# Tuning a minibinder against DinB

The target was damage-inducible protein DinB from Rhodobacterales, possibly a single domain of it. Its binding site combined helices rich in tryptophan, methionine and histidine with neighboring strands and loops.

Target sequence: MARYNAWQNSQLTEMLTGVPDDELRKDRGAFFGSIMATLNHILWGDTMWMSRFTNEVPPPAVPPQQHKEFTQTFAVWSAERFRMDGTIRLWGDRLDTVDLKGDLSWYSGTLKQDFQMPLETCVTHMFTHQTHHRGQVHAMMTAAGLPAPVTDIVFMPKDE

The starting design, a helical minibinder of 90 residues: MELLSDKEMREEQAKLRKLAGMSGGEELFEQFKQTAKKIVINVMANPGLSAAVREQGRQDVYQGIEKFVENNPDATDEQKNQLYELLEFI

Folding the sequences together gives this model.
Amino acid sequence: MARYNAWQNSQLTEMLTGVPDDELRKDRGAFFGSIMATLNHILWGDTMWMSRFTNEVPPPAVPPQQHKEFTQTFAVWSAERFRMDGTIRLWGDRLDTVDLKGDLSWYSGTLKQDFQMPLETCVTHMFTHQTHHRGQVHAMMTAAGLPAPVTDIVFMPKDE
Amino acid sequence: MELLSDKEMREEQAKLRKLAGMSGGEELFEQFKQTAKKIVINVMANPGLSAAVREQGRQDVYQGIEKFVENNPDATDEQKNQLYELLEFI
């Protein structure tokens, strides 16, 4: 899944580069309103989950209320998305099947609560969450007359 | 973790919508937070939910948090951040 997500995000970056900022931020009635807000939410969510999966990823630097504004510009989003995709791929390459068995336990300082969930469920959620919200971005892009990414995994380049 | 039926989820979703429309103090905040937490954990981790109930859960939690914060302007930044952190599940 990590390679697929990197492929999808790379296509989004390419297709959205040069789109005016007000078009990226226009409220189009999506779950989080705009293309940019949805992209930020995905990256914020990945940062939250990765910070629990590995000590090498710090938690998001913005308050959770600002999840939709996690990055201030598309250029920053593009750079941070690329970096996060690389981090997820390297982390995924280090995973052993045994590492996915058992529970993830963490304390949410913000929620003041302990959480315990199956690790495999949390990892699966991070990837399916990305795919779910990218579908919303895709719908907004198509409705706006923008090009949209090739999504079917069967077309993913195998030499990356 | 408590896995809810579709019926139980719809009850929690209705409870969340009611709480989101209310103004109050710490007790109301905790009731809202615990109701929202139950919903998002089931959205993430309960394979038994129908697609419609799961999607309604996402919508109710996000819209509920926005409405609750709007109706409770005295909520601290910490309290607001506690609610918004739940959006990592949706």
């Amino acid at each position: 899944m990590a390679r697929y997500n990197a492929w999808q995000n790379s296509q989004l970056t390419e297709m959205l580069t040069g789109v005016p900022d007000d078009e990226l931020r226009k409220d189009r009635g999506a779950f989080f309103g705009s293309i940019m807000a949805t992209l930020n939410h995905i990256l914020w969510g990945d940062t939250m989950w990765m910070s629990r999966f590995t000590n090498e990823v710090p938690p998001p630097a913005v308050p959770p209320q600002q999840h939709k504004e996690f990055t201030q510009t598309f250029a920053v989003w593009s750079a941070e998305r690329f970096r996060m995709d690389g981090t997820i791929r390297l982390w995924g390459d280090r995973l052993d099947t045994v590492d996915l068995k058992g529970d993830l336990s963490w304390y949410s300082g913000t929620l003041k609560q302990d959480f315990q969930m199956p690790l495999e469920t949390c990892v699966t959620h991070m990837f399916t969450h990305q795919t779910h919200h990218r579908g919303q971005v895709h719908a907004m892009m198509t409705a706006a007359g923008l090009p949209a990414p090739v999504t079917d995994i069967v077309f993913m380049p195998k030499d990356e | 973790m408590e896995l809810l039926s579709d019926k139980e989820m719809r009850e929690e979703q209705a409870k969340l919508r009611k709480l989101a429309g209310m103004s109050g103090g710490e007790e109301l905040f905790e009731q809202f937070k615990q109701t929202a937490k139950k919903i998002v954990i089931n959205v993430m981790a309960n394979p038994g939910l129908s697609a419609a109930v799961r999607e309604q859960g996402r919508q109710d939690v996000y819209q509920g948090i926005e409405k609750f914060v709007e109706n409770n302007p005295d909520a601290t930044d910490e309290q607001k951040n506690q609610l918004y952190e739940l959006l990592e599940f949706i």

The structures and binding effects described here may be plausible, but all were computed rather than measured. Each trial mutated the best design so far, called the reference, and its mutations were dropped unless noted.

## Trial 1: N81M, L86Q, F89M

In the binder's fourth helix, N81, L86 and F89 rested on target P64, L111 and W49, respectively. Predicted affinity fell after the three mutations. M81 kept its contact, but Q86 lost hold and M89 only grazed the target, suggesting that weaker hydrophobic packing was the cost.

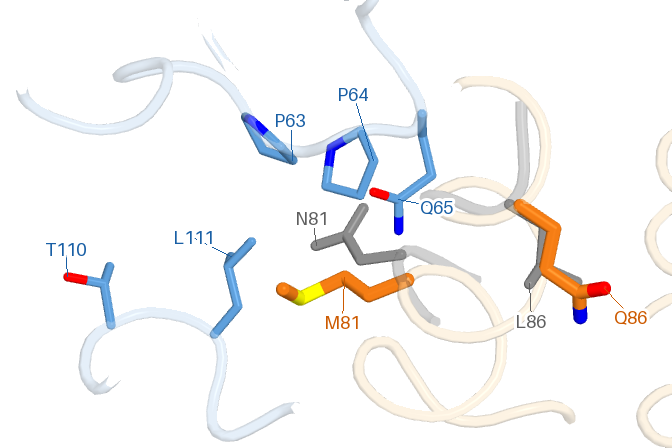
N81M and L86Q near target P64 and L111, with old side chains gray, new ones orange and target residues blue. Only one of the repeated predictions is pictured each time, with dashes for its possible hydrogen bonds; the description keeps to bonds found in a majority of the models.

## Trial 2: I41M, K80Q, E85S

Binder I41 touched target M117, and K80 touched target Q65. Binder E85 lay against target M48, P64, T110 and L111 and hydrogen-bonded to S108. Modelled binding was about level with the reference, which stayed. M41 reached target F115 and Q80 hydrogen-bonded to Q65, perhaps offsetting the smaller footprint of S85.

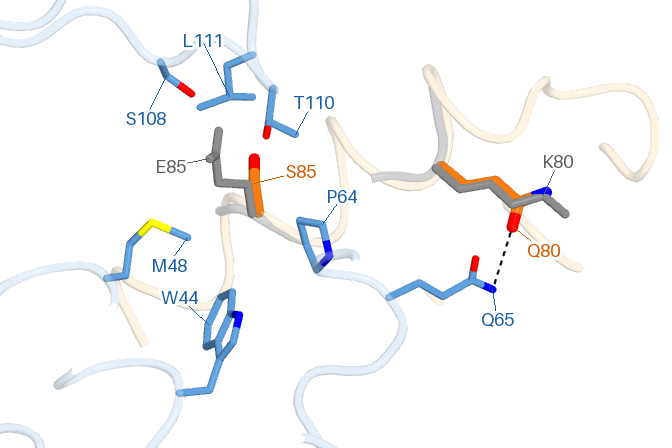
E85S and K80Q near target P64, Q65 and T110.

## Trial 3: K33L

K33, in the binder's second helix, only brushed target L111 and Q113. With leucine in place, the target was predicted to be engaged better, and K33L was kept. L33 itself hardly reached L111. Binder D77 and N81 gained hydrogen bonds to target Q65, so the benefit may have been indirect.

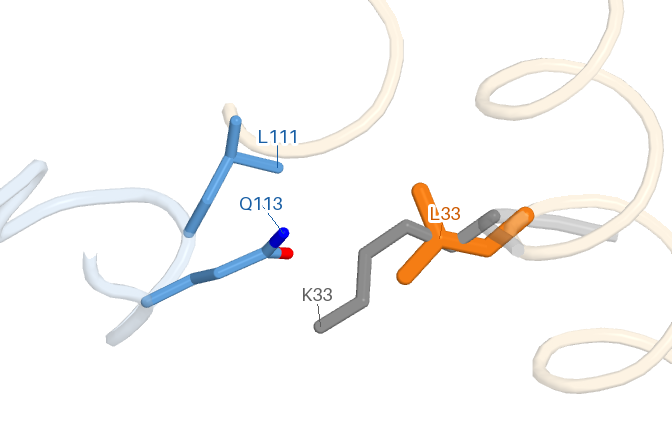
K33L beside target L111 and Q113.

## Trial 4: M44L

M44, also in the second helix, nestled among target W49, M117, T121, C122 and H125. Binding was expected to decrease sharply with leucine. L44 retained only M117 and H125, probably because a shorter, branched side chain could not follow flexible methionine into the pocket.

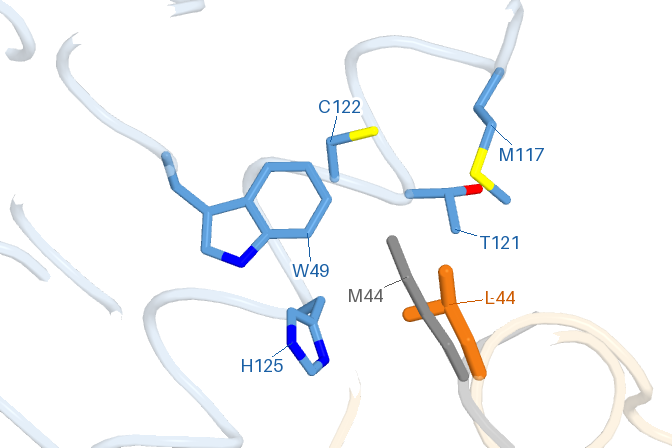
M44L among target W49, M117, T121, C122 and H125.

## Trial 5: K37A, Q59E, I90V

Binder K37 hydrogen-bonded to target Q113, while Q59 and I90 leaned on target F31. After these mutations, the binder was predicted to bind far more loosely. A37 traded its hydrogen bond for contact with target L111, and both F31 contacts survived. Bonds to target Q65 also vanished, leaving no single clear cause.

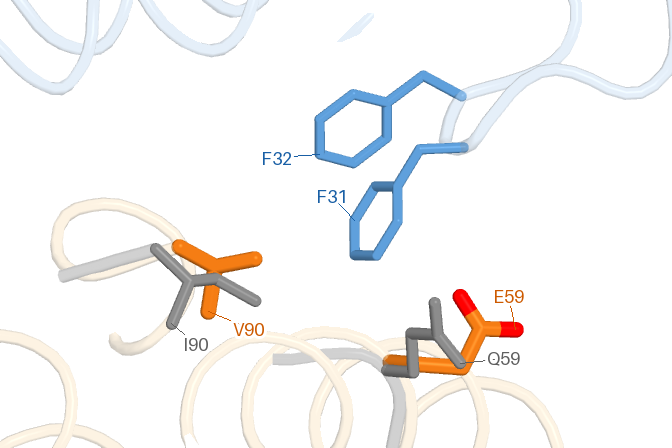
I90V and Q59E near target F31 and F32.

## Trial 6: E88P, F89S, I90L

At the binder's tail, E88 formed a salt bridge with target R52 and backbone hydrogen bonds with W49 and H125. F89 touched target W49, and I90 met target F31 and H133. Computed affinity dropped steeply, and no reliable bound arrangement emerged. Proline may have distorted the helix end while removing the charge, though the other mutations could have contributed.

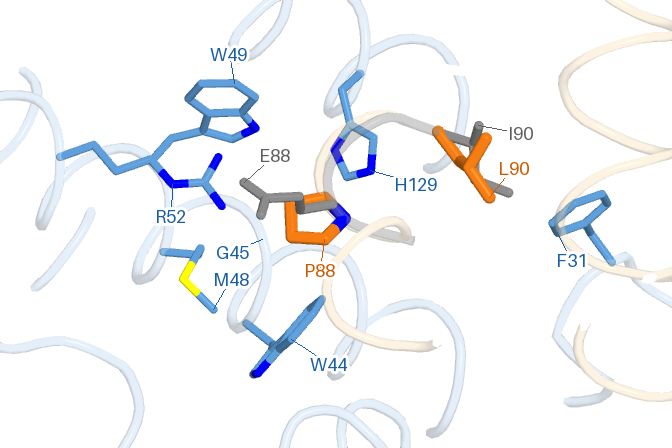
E88P and I90L near target F31, W49 and R52.

## Trial 7: N81E, E85A, L87Y

Binder N81 hydrogen-bonded to target Q65, E85 did so to target S108 and T110, and L87 lay on target H67. The result was a large predicted loss against the reference. Y87 still met H67, but E81 and A85 made none of those hydrogen bonds, which plausibly loosened the fourth helix.

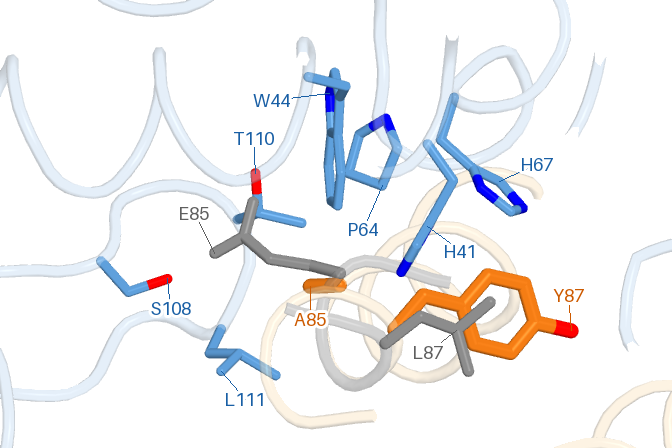
E85A and L87Y near target H67, S108 and T110.

## Trial 8: M44I, R58L, Q82V

Binder M44 filled its pocket, R58 lay against target F31 and H132, and Q82 against target T110 and L111. With all three replaced, modelled engagement was much worse. The binder could not be placed with confidence. Poor pocket fit by isoleucine would echo trial 4, but was not tested alone.

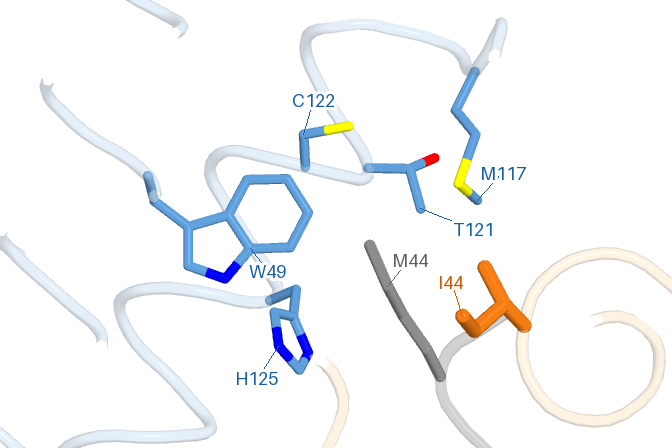
M44I among target W49, M117 and H125.

## Trial 9: E27A, I41L

Binder E27 had no lasting target contact, and I41 skimmed target F115. Binding was expected to increase, and both mutations were carried forward. A27 stayed clear of the target, and L41 only brushed F115 and M117. New packing of binder K37 on target Q113 and F89 on target W106 may have helped, but neither mutation could be credited alone.

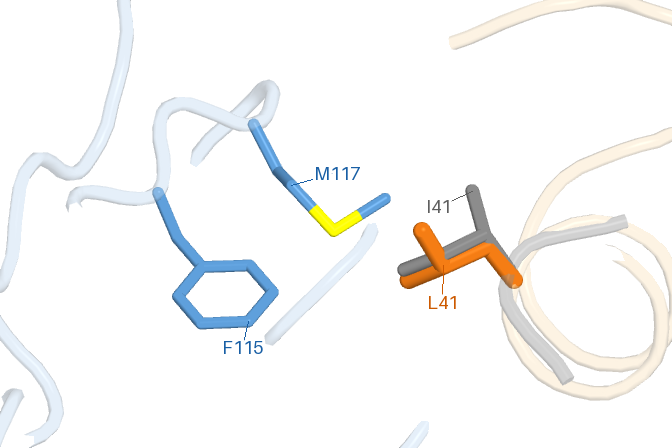
I41L beside target F115 and M117.

## Trial 10: L33R, K80N, E85Y

Binder L33 grazed target L111, K80 touched target Q65, and E85 hydrogen-bonded to target S108 and T110. After the mutations, the predicted grip was looser. N80 lost contact, R33 barely reached target D114, and Y85 packed without hydrogen bonds. A weaker hold on the Q65 loop was one possible cause.

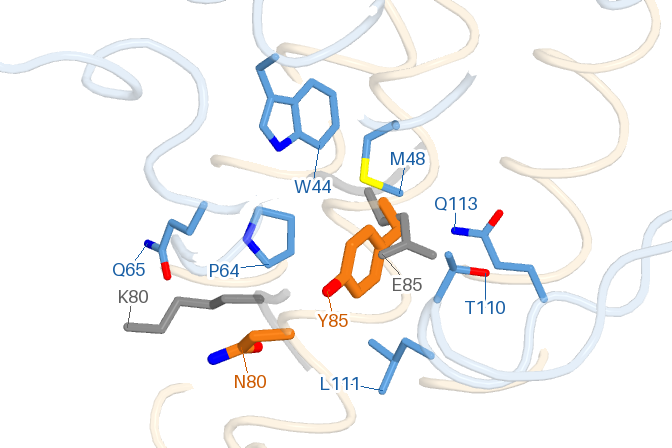
E85Y and K80N near target M48, P64 and Q65.

## Trial 11: L33K

Binder L33, at the fringe of target L111, returned to lysine. Predicted affinity was greatly reduced. K33 scarcely touched the target, so its own contacts did not explain this. Elsewhere, some contacts with target Q65 and W106 disappeared, again suggesting an indirect effect.

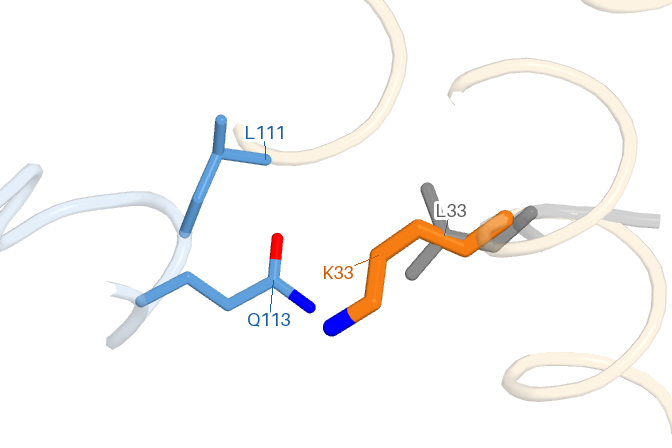
L33K beside target L111 and Q113.

## Trial 12: E85T, F89T

Binder E85 contacted target M48, P64, S108 and T110, while F89 sat against target W49 and W106. The calculation showed a large loss relative to the reference. T85 kept only P64, and T89 made glancing contacts. Threonine was probably too small to replace an aromatic ring against two tryptophans, although either mutation could have hurt.

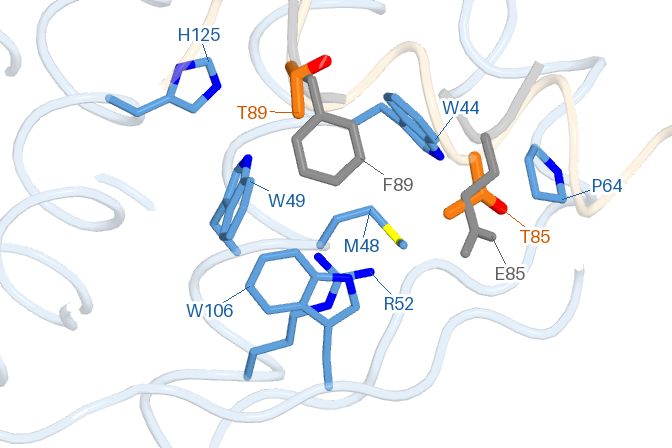
E85T and F89T near target W49, P64 and W106.

## Trial 13: E55T, L87H

Binder E55 brushed target H132, and L87 rested on target H67. With both mutations in place, the target was predicted to be engaged far less well. T55 made no steady contact, yet H87 added a hydrogen bond to H67 and packing on target W44. These contacts offered no clear explanation, though burying a more polar side chain can be costly.

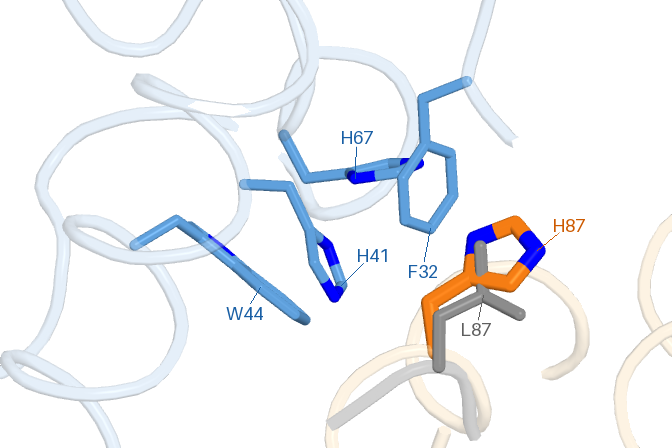
L87H near target W44 and H67.

## Trial 14: K37A, Y62I, N81Y

Binder K37, Y62 and N81 hydrogen-bonded to target Q113, K68 and Q65, respectively, and Y62 also covered target F31 and F32. Binding was expected to fall steeply. The model gave no trustworthy placement, perhaps because three separate attachment points changed at once.

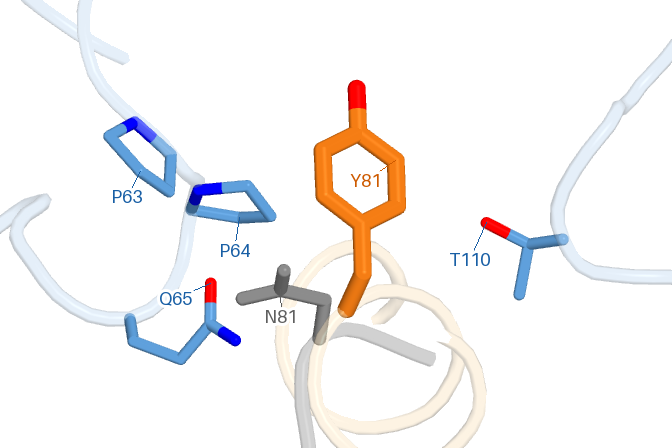
N81Y near target P64 and Q65.

## Trial 15: M44D

Binder M44 still occupied the pocket around target W49, M117 and C122. With aspartate, the binder was predicted to hold much more loosely. D44 merely grazed target H125. A short, charged side chain presumably suited this largely nonpolar pocket poorly.

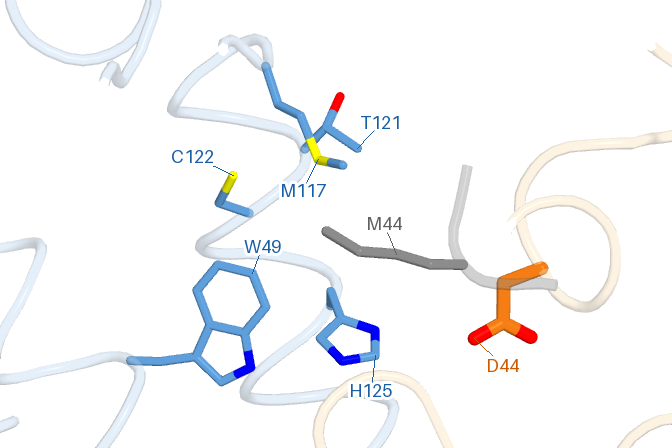
M44D among target W49, C122 and H125.

## Trial 16: L33K, K37L, E85V

Binder L33 skimmed target L111, K37 hydrogen-bonded to target Q113, and E85 to target S108 and T110. Predicted affinity improved, and all three mutations were kept. L37 settled on target F115 and V85 on target P64, T110 and L111, while K33 remained peripheral.

Because L33K alone had been unfavorable, the gain probably came from one or both of the other mutations. Nonpolar packing may have been worth more here than hydrogen bonds, which must compete with water.

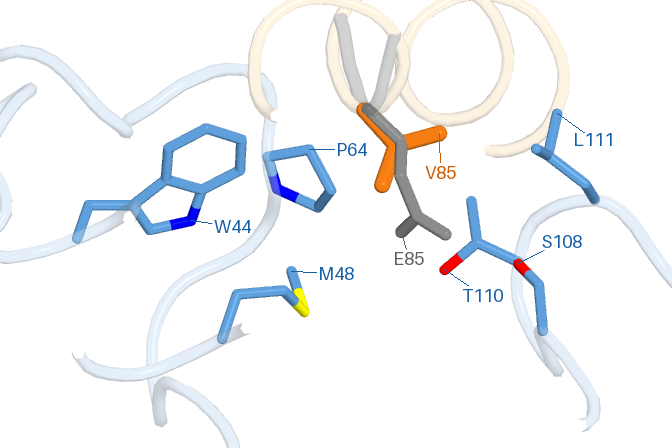
E85V near target P64, T110 and L111.

## Trial 17: R58F

R58, in the binder's third helix, lay against target F31 and H132. Modelled binding showed a large loss against the reference. F58 kept both contacts and added target H133, so lost packing was not the explanation. Arginine's charge or flexibility may have mattered.

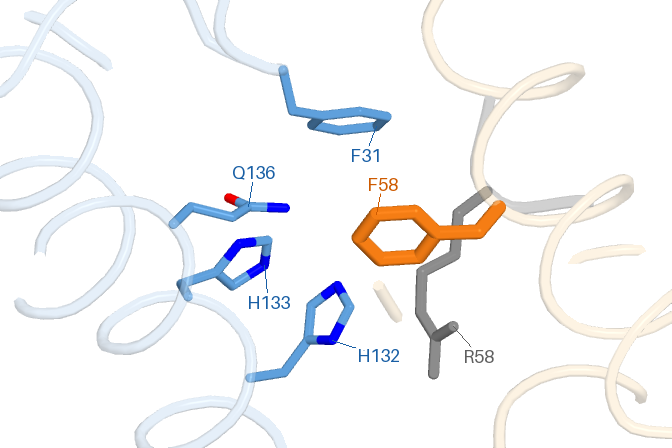
R58F near target F31, H132 and H133.

## What this target wants from a binder

The best design came from trial 16 and was predicted to bind far better than the start. It carried E27A, K37L, I41L and E85V, with position 33 back at lysine.

Final sequence: MELLSDKEMREEQAKLRKLAGMSGGEALFEQFKQTALKIVLNVMANPGLSAAVREQGRQDVYQGIEKFVENNPDATDEQKNQLYVLLEFI

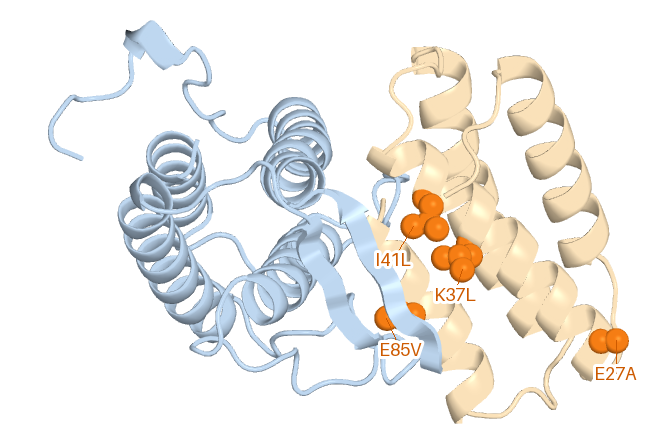
The final complex, with the target pale blue, the binder pale orange and side chains differing from the start as orange spheres.

The predictions most clearly favored methionine at binder position 44, reaching into the pocket by target W49 and C122, and arginine at 58, against target F31 and H132. Single mutations supported both.

Evidence from grouped mutations was less direct. It favored leucines at binder positions 37 and 41 beside target F115, a compact valine at 85, leucines at 86 and 87, and an aromatic F89 against the target's tryptophans. The best design also retained polar links from binder Y62, N81 and E88 to target K68, Q65 and R52, respectively.

The predictions argued against branched or charged residues at binder position 44, phenylalanine at 58, and variants with proline at 88 or small polar residues at 89. Position 33 depended on its context, and extra contacts alone did not ensure better predicted binding.